# Mutating a nanobody against an Enterobacter fimbrial protein

A single tyrosine, flanked by an aspartate and a threonine, is the only aromatic residue in a loop-built site on an Enterobacter fimbrial protein. That protein, or possibly one domain of it, is the target, and the binder is a nanobody. Every structure and binding effect here is computed, with no experimental measurement behind it.

Target: MMRIKLLLLSLASVLFSTQMNMALALQTGDSMSISFTGRLINRKPCTINNGAVINVSFGNVNIDKVATEHITQPLDYTLACPGSTSSNTIQMTIKATPVTGDPAAMGSSATGLWLKFMNNGKPQNLNIPFDVKDINDLPNLEIELEKNPASELHAEAFTGTATLMAEFF

Starting nanobody: QVQLQESGGGLVQAGGSLRLSCAASGSSISGKQVGWYRQAPGKQRELVAVIGAGGTDYADSVKGRFTISRDNAKNTVYLQMDSLRPEDTAVYYCNAVFTNGRPRHYWGQGTQVTVSS

Modelled complex:
């Protein structure tokens, strides 16, 4: 038993030297290097609308026109990212619960009335970050009234809330 | 049309203080976002302080040393700069944002702050 163990140890030393040299020569087909790259970032909050609530009012809206017209209101906001420069990336996110059938829309207090978010004329999915390319030229955000196709609207006041978040890194 | 004029810059020794003023004309800045930016030679412009209807905010590099404030009666925003350091040396610019529709940015011409060691 000890003579066999000594032979295996000495053979392992020769094989280890050979494997080290052969590993440098035998990198074809039996191994593949894995390269890992990434960037560590520090995300910092921006201030939206100077910490004030953004109010959007539609006033009185004719129920019959919700499904047939594009009834929109601007979401007017300001953005400030203290400590940022033009080399930073700025991202915004609209936080709300999406309705079934439209990832860009949230429900309102009125059954069957949805509040759809538009970004520069295109639907903006909720909870998905979007870039602000230039802090001096913000995305044009709008709210469009949308009727749930499976519901009827009734005369009533409506409300809704969402959270607008912004960060830079 | 809004016009912004900065003043109060100059030469000061490290550890000293300056107060910058941004006087607005052509429209009221009450409740508007007004910020102070700085740009040192060879550096990008950095927002260091902002005041709006909801309060104030600061870059980490100036927190506890700089204080932004507003005097609505004078239509003027101030930046009190205390415990100044040589790295605060820059041209300081005032920026006001008006949101009648899309946000519009107005800039002053800048005031030089030089902090000697």
């Amino acid at each position: 038993m000890m003579r066999i163990k000594l032979l295996l140890l000495s053979l392992a030393s020769v094989l280890f030297s050979t494997q080290m040299n052969m590993a440098l020569a035998l990198q074809t087909g039996d191994s593949m290097s894995i390269s890992f790259t990434g960037r560590l970032i520090n995300r910092k909050p921006c201030t939206i609308n100077n910490g004030a609530v953004i109010n959007v009012s539609f006033g009185n809206v004719n129920i019959d026109k919700v499904a047939t017209e594009h009834i929109t209101q601007p979401l007017d906001y300001t953005l400030a990212c203290p400590g940022s420069t033009s080399s930073n990336t700025i991202q915004m996110t609209i936080k709300a619960t999406p309705v079934t059938g439209d990832p860009a829309a949230m429900g309102s207090s009125a059954t069957g009335l949805w509040l759809k978010f538009m970004n520069n004329g295109k639907p903006q999915n909720l909870n998905i970050p979007f870039d602000v390319k230039d802090i001096n030229d913000l995305p044009n955000l709008e709210i469009e009234l949308e009727k749930n196709p499976a519901s009827e609207l009734h005369a009533e006041a409506f409300t809704g809330t969402a959270t607008l978040m912004a960060e830079f890194f | 049309q809004v016009q912004l004029q900065e003043s109060g810059g100059g030469l000061v020794q490290a550890g000293g203080s300056l107060r910058l003023s941004c006087a607005a004309s052509g429209s009221s800045i009450s409740g508007k976002q007004v910020g102070w930016y700085r740009q040192a030679p060879g550096k990008q412009r950095e927002l260091v302080a902002v005041i709006g209807a909801g309060g104030t905010d600061y870059a980490d590099s100036v927190k506890g040393r700089f204080t932004i404030s507003r005097d609505n009666a004078k239509n003027t925003v101030y930046l009190q700069m205390d415990s100044l350091r040589p790295e605060d040396t820059a041209v300081y610019y005032c920026n006001a944002v008006f949101t009648n529709g899309r946000p519009r940015h107005y800039w002053g011409q800048g005031t030089q702050v030089t902090v000697s060691s």

Numbering runs sequentially along each chain and follows no antibody scheme. All mutations are in the binder, and each mutant is compared with its parent, the best design so far.

## H105R

Problem: Binder H105, in CDR3, hydrogen-bonds to target N136 and rests against it. What does H105R do?

Solution: It is predicted to be strongly deleterious, and the parent stays. The mutant cannot be placed confidently on the target. Arginine may be too long for the space beside N136.

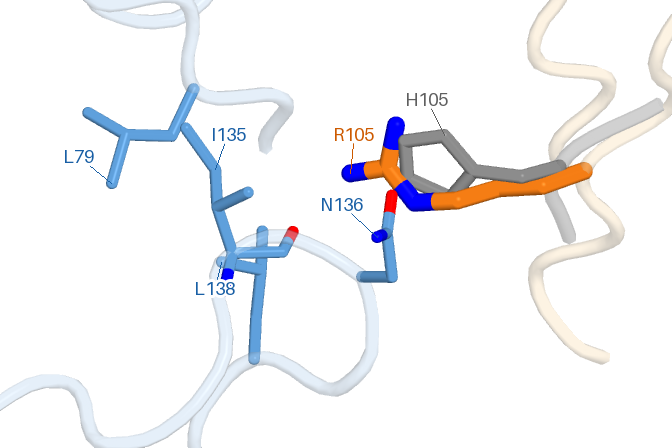
H105R is overlaid on the parent's pose near target I135, N136 and L138, with the old side chain gray, the new one orange and target residues blue. Dashes in these pictures mark polar contacts in a single prediction; the text follows the consensus of the predictions, so the two can differ.

## I51Y+D57I

Problem: In CDR2, I51 grazes target N50, while D57 hydrogen-bonds to target T47 and lies against P82. How does I51Y+D57I fare?

Solution: Predicted affinity is far lower, and no reliable pose emerges. Isoleucine cannot make the aspartate's hydrogen bond, and tyrosine may crowd CDR2, but the two effects cannot be separated.

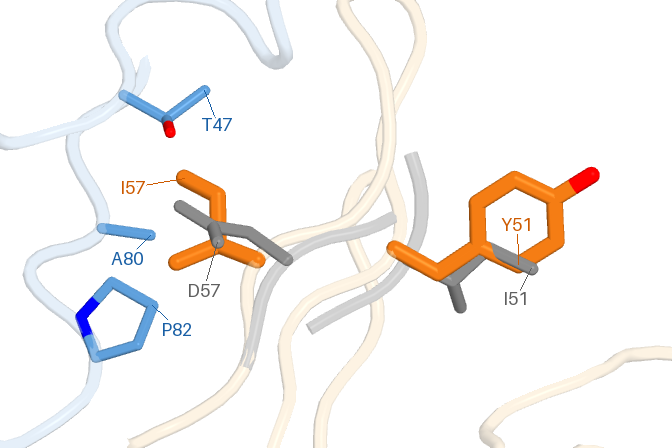
I51Y+D57I is overlaid on the parent's pose by target T47, A80 and P82.

## T99I

Problem: T99, in CDR3, brushes target D76, Y77 and T78. Does T99I change anything?

Solution: It is predicted to be neutral and is not kept. I99 settles against target T78, but the added nonpolar contact apparently earns little.

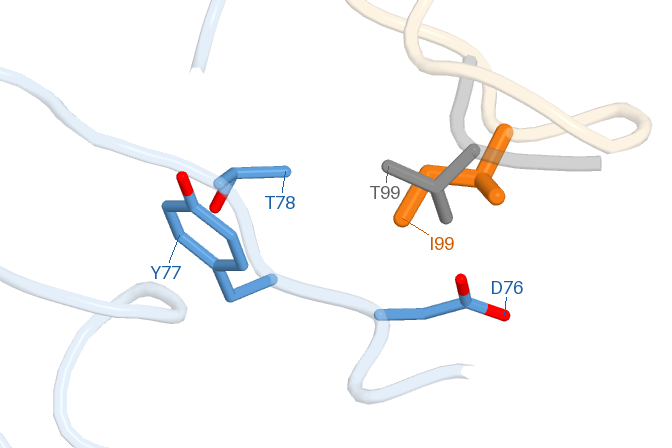
T99I is shown with target D76, Y77 and T78.

## G52D

Problem: G52, in CDR2, has only a glancing contact with target N50. What follows from G52D?

Solution: A large predicted loss follows, with the binding pose left uncertain. There may be no room for a side chain, particularly a charged one, where CDR2 meets N50.

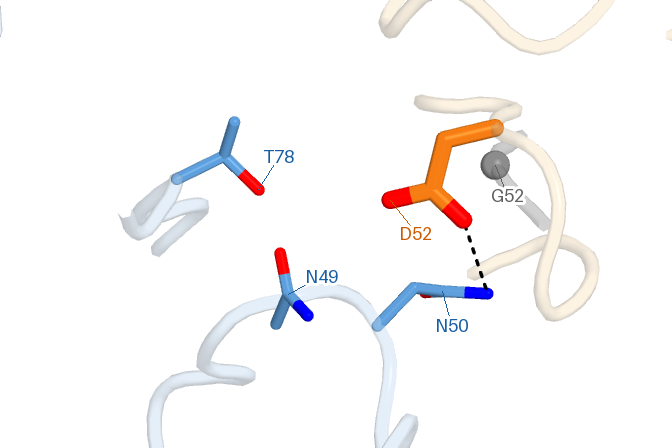
G52D is shown with target N49, N50 and T78.

## Q33L

Problem: Q33, in CDR1, leans on target N50 and hydrogen-bonds to T78. What is the effect of Q33L?

Solution: It is predicted to impair binding severely, and the model finds no convincing complex. Leucine is similar in size but cannot hydrogen-bond through its side chain, so the amide probably matters between these polar neighbors.

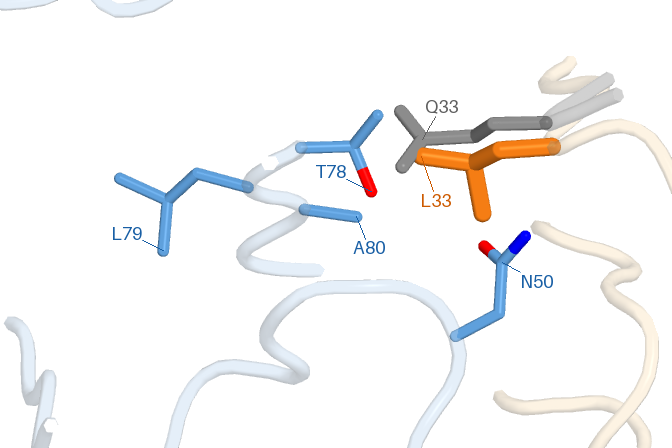
Q33L is shown with target N50, T78, L79 and A80.

## R102L

Problem: R102, in CDR3, forms a salt bridge with target D137 and a hydrogen bond to the L138 backbone. How does R102L compare?

Solution: Predicted affinity falls sharply, and the pose is unresolved. Leucine can make neither interaction, although without a pose their loss is only a candidate explanation.

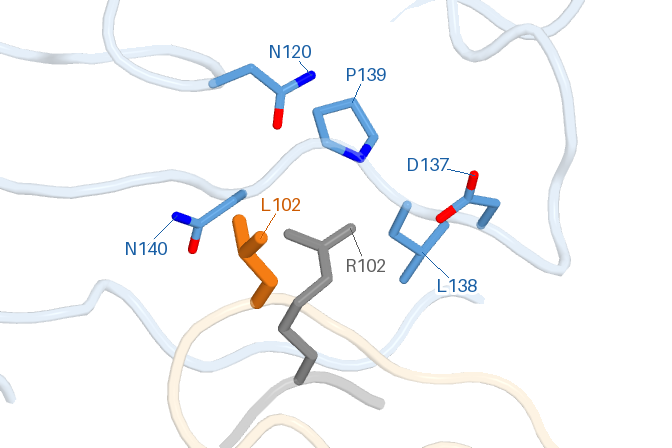
R102L is shown with target D137, L138, P139 and N140.

## I51L

Problem: Binder I51 just reaches target N50. What happens with the isomeric swap I51L?

Solution: The swap is predicted to be highly deleterious, with no dependable placement. Contacts do not explain this. Isoleucine's branched shape may support CDR2 from within, which would also fit I51Y+D57I.

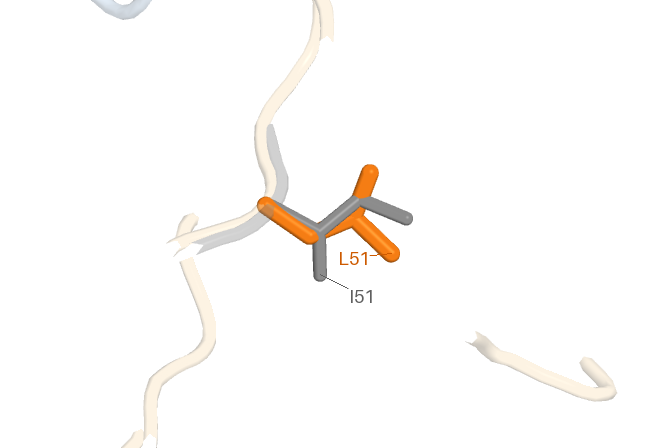
I51L is shown with no target residue close enough to draw.

## P103G

Problem: P103, in CDR3, lightly touches target Y77 and L138. What does P103G bring?

Solution: Predicted affinity is about the same, so the parent stays. G103 skims target N136, and binder R102 loses its bonds to target D137 and L138. Those bonds thus look dispensable here, and their loss alone may not explain R102L.

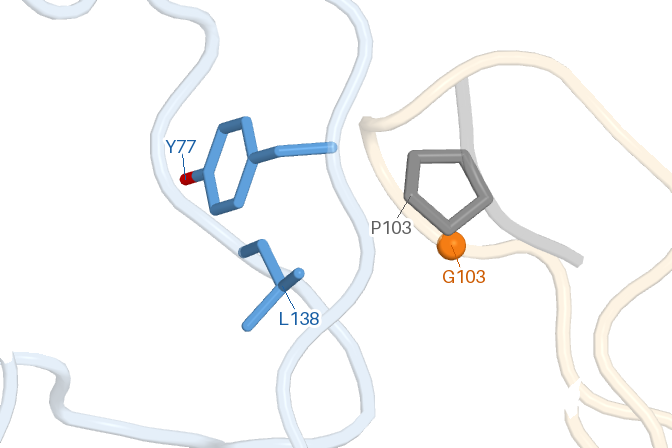
P103G is shown with target Y77 and L138.

## P103Q

Problem: The same proline sits at the edge of target Y77 and L138. How does P103Q fare?

Solution: It is predicted to improve binding and becomes the parent. Q103 hydrogen-bonds to the target's Y77 backbone and lies against L138, while binder R102 again loses its bonds. Since glycine is neutral, the benefit probably comes from glutamine's reach and amide rather than from removing proline.

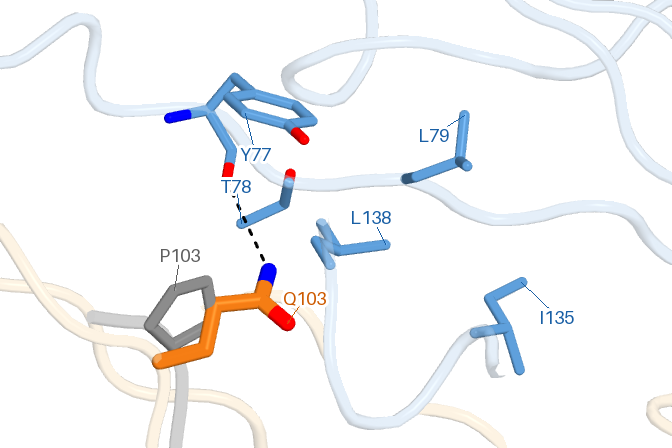
P103Q is shown with target Y77, T78, L79, I135 and L138.

## G101H

Problem: In the new parent, the backbone of CDR3 residue G101 hydrogen-bonds to target D76. What does G101H do?

Solution: Predicted binding is essentially unchanged, and the mutant is set aside. H101 only grazes D76, suggesting that the hydrogen bond contributes little.

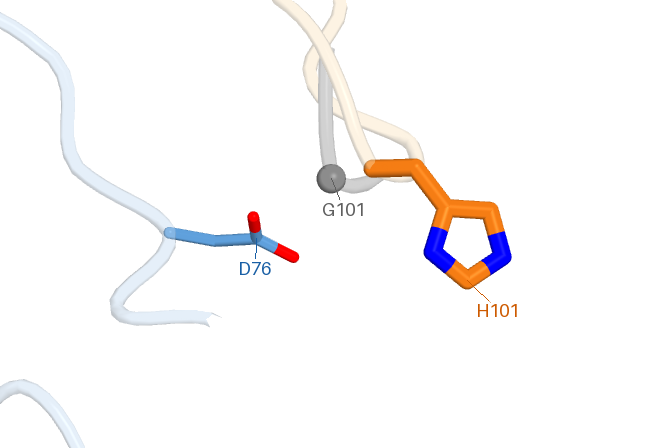
G101H is shown with target D76.

## T99S+N100I

Problem: Binder T99 brushes target Y77 and T78, and its neighbor N100 has no stable target contact. What comes of T99S+N100I?

Solution: Predicted affinity is lower, so the parent stands. Neither new residue holds a contact with the target. Position 99 may prefer a branched side chain, as threonine and isoleucine both are, or I100 may disturb the loop; neither change is tested alone.

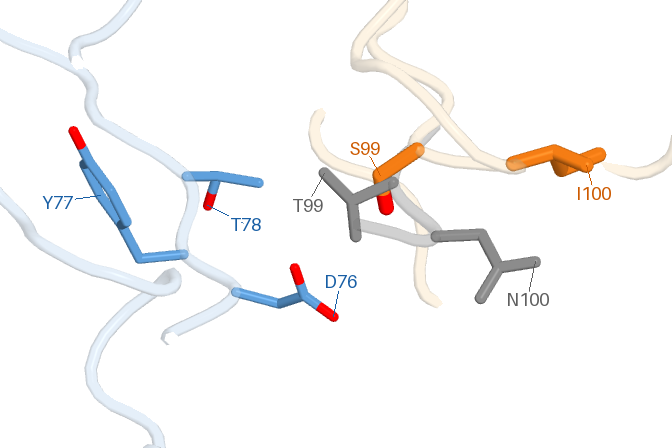
T99S+N100I is shown with target D76, Y77 and T78.

## G101A

Problem: Binder G101 still has its backbone bond to target D76. What is the effect of G101A?

Solution: The mutation is predicted to be neutral and is not retained. A101 makes no lasting target contact, again implying that this bond is expendable.

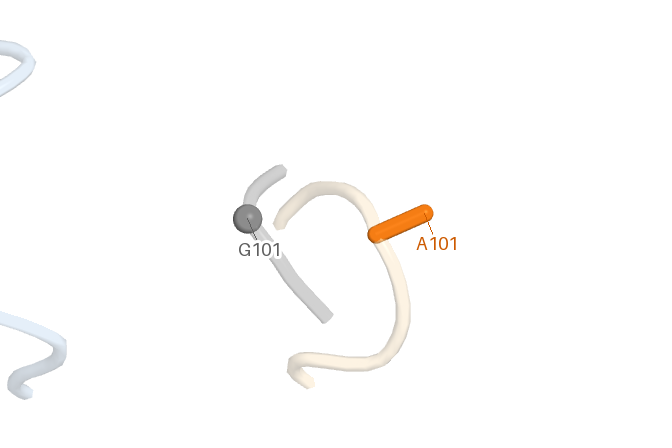
G101A is shown with the old binder overlaid on the new pose and no target residue near enough to draw.

## G52R+A59L

Problem: In CDR2, G52 skims target N50 and A59 rests on target P82. How does G52R+A59L compare?

Solution: The pair is predicted to impair binding greatly and yields no trustworthy pose. Together with G52D, this suggests that position 52 lacks room for either charged side chain, though L59 could also crowd P82.

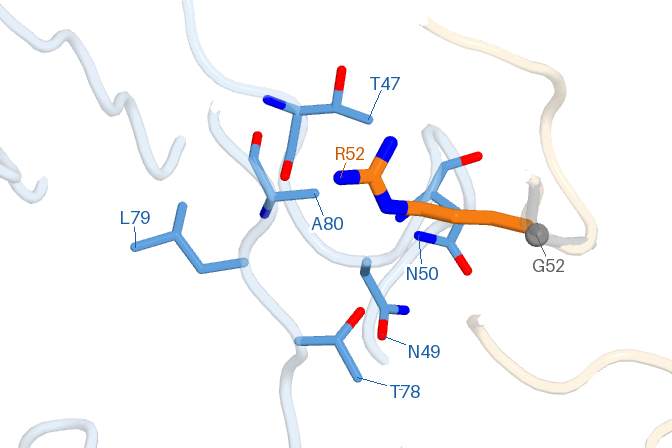
G52R is overlaid on the parent's pose near target T47, N49, N50 and T78.

## H105N

Problem: Binder H105 lies against target N136 and hydrogen-bonds to it. What does H105N do?

Solution: It is predicted to be beneficial and is carried forward with P103Q. N105 stays against N136 and bonds to its backbone, while binder Q103 shifts its hydrogen bond from the target's Y77 backbone to that of I135. A compact polar side chain probably fits closer to this loop, consistent with the result for arginine.

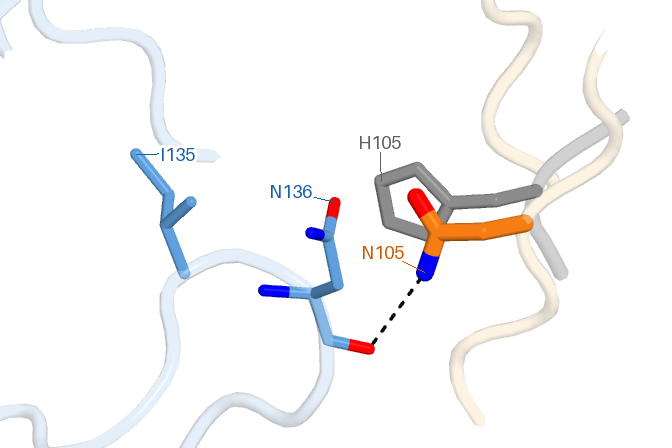
H105N is shown with target I135 and N136.

## G31P+G101P

Problem: G31, in CDR1, has no steady target contact, and G101 now only grazes target D76. What follows from G31P+G101P?

Solution: The result is a predicted gain, and this mutant becomes the parent. Neither proline engages the target steadily. Binder K32, however, now lies along target D76, Y77 and T78, while binder Q33 loses a hydrogen bond to the target's L79 backbone. The prolines may stiffen the loops and position K32, but neither can be credited alone.

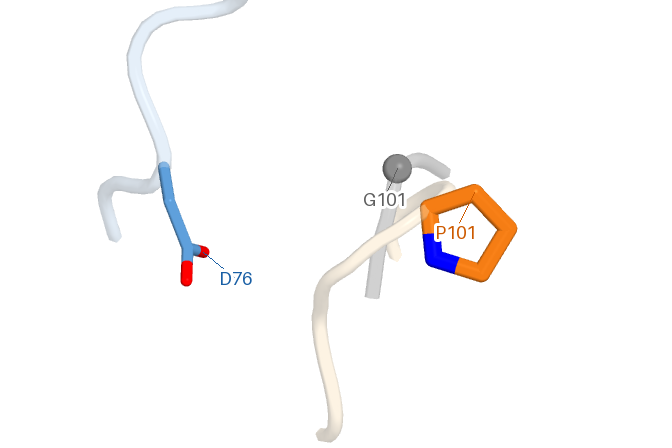
G101P is shown with target D76.

## K32L+T99K

Problem: Binder K32 lies along target D76, Y77 and T78 and forms a salt bridge with D76, to which binder T99 now hydrogen-bonds. How does K32L+T99K fare?

Solution: Predicted affinity is much lower, and the parent stays. L32 loses steady contact, K99 rests on target Y77, and binder Q103 gains a bond to the target's N136 backbone. Losing both polar links to D76 is a plausible cause, though each mutation's share is unknown.

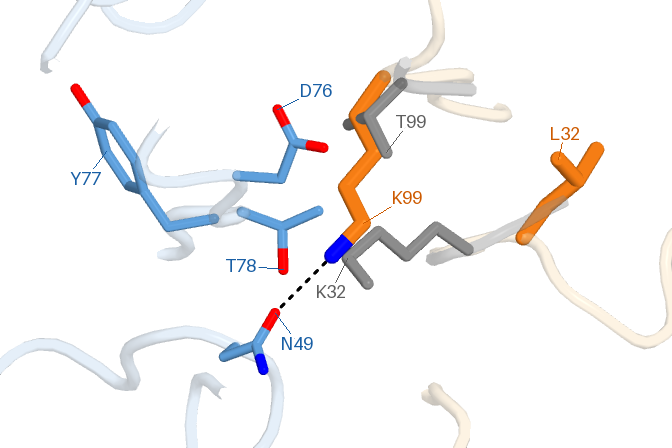
K32L+T99K is shown with target N49, D76, Y77 and T78.

## What the predictions favor

The best design is G31P+G101P+P103Q+H105N, with a confidently modelled interface and predicted binding far better than the starting nanobody's.

Final nanobody: QVQLQESGGGLVQAGGSLRLSCAASGSSISPKQVGWYRQAPGKQRELVAVIGAGGTDYADSVKGRFTISRDNAKNTVYLQMDSLRPEDTAVYYCNAVFTNPRQRNYWGQGTQVTVSS

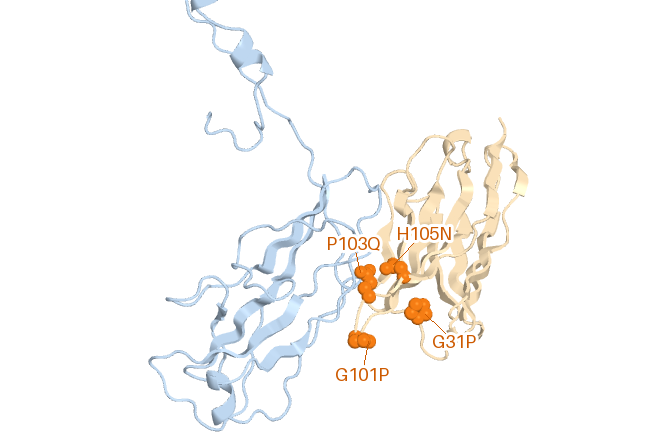
The whole final complex shows the target in pale blue, the binder in pale orange and the side chains that differ from the start as orange spheres.

At target D76 to T78, the predictions favor polar partners: binder K32 for the salt bridge, T99 for a hydrogen bond, and the Q33 amide between target T78 and N50. At target I135 to L138, they favor neutral amides that reach the backbone, a long one at binder position 103 and a short one at 105. Prolines at 31 and 101 are favored as a pair, perhaps for loop shape.

Binder L47, V50 and A59 provide nonpolar cover across target A80 to P82, D57 bonds to target T47, and Q44 bonds to target T85 to S87. These contacts appear in the final model, but none is tested alone.

The predictions argue against leucine at binder positions 33, 51 and 102, a charged side chain in place of G52, arginine at 105, and removing the partners of target D76 together.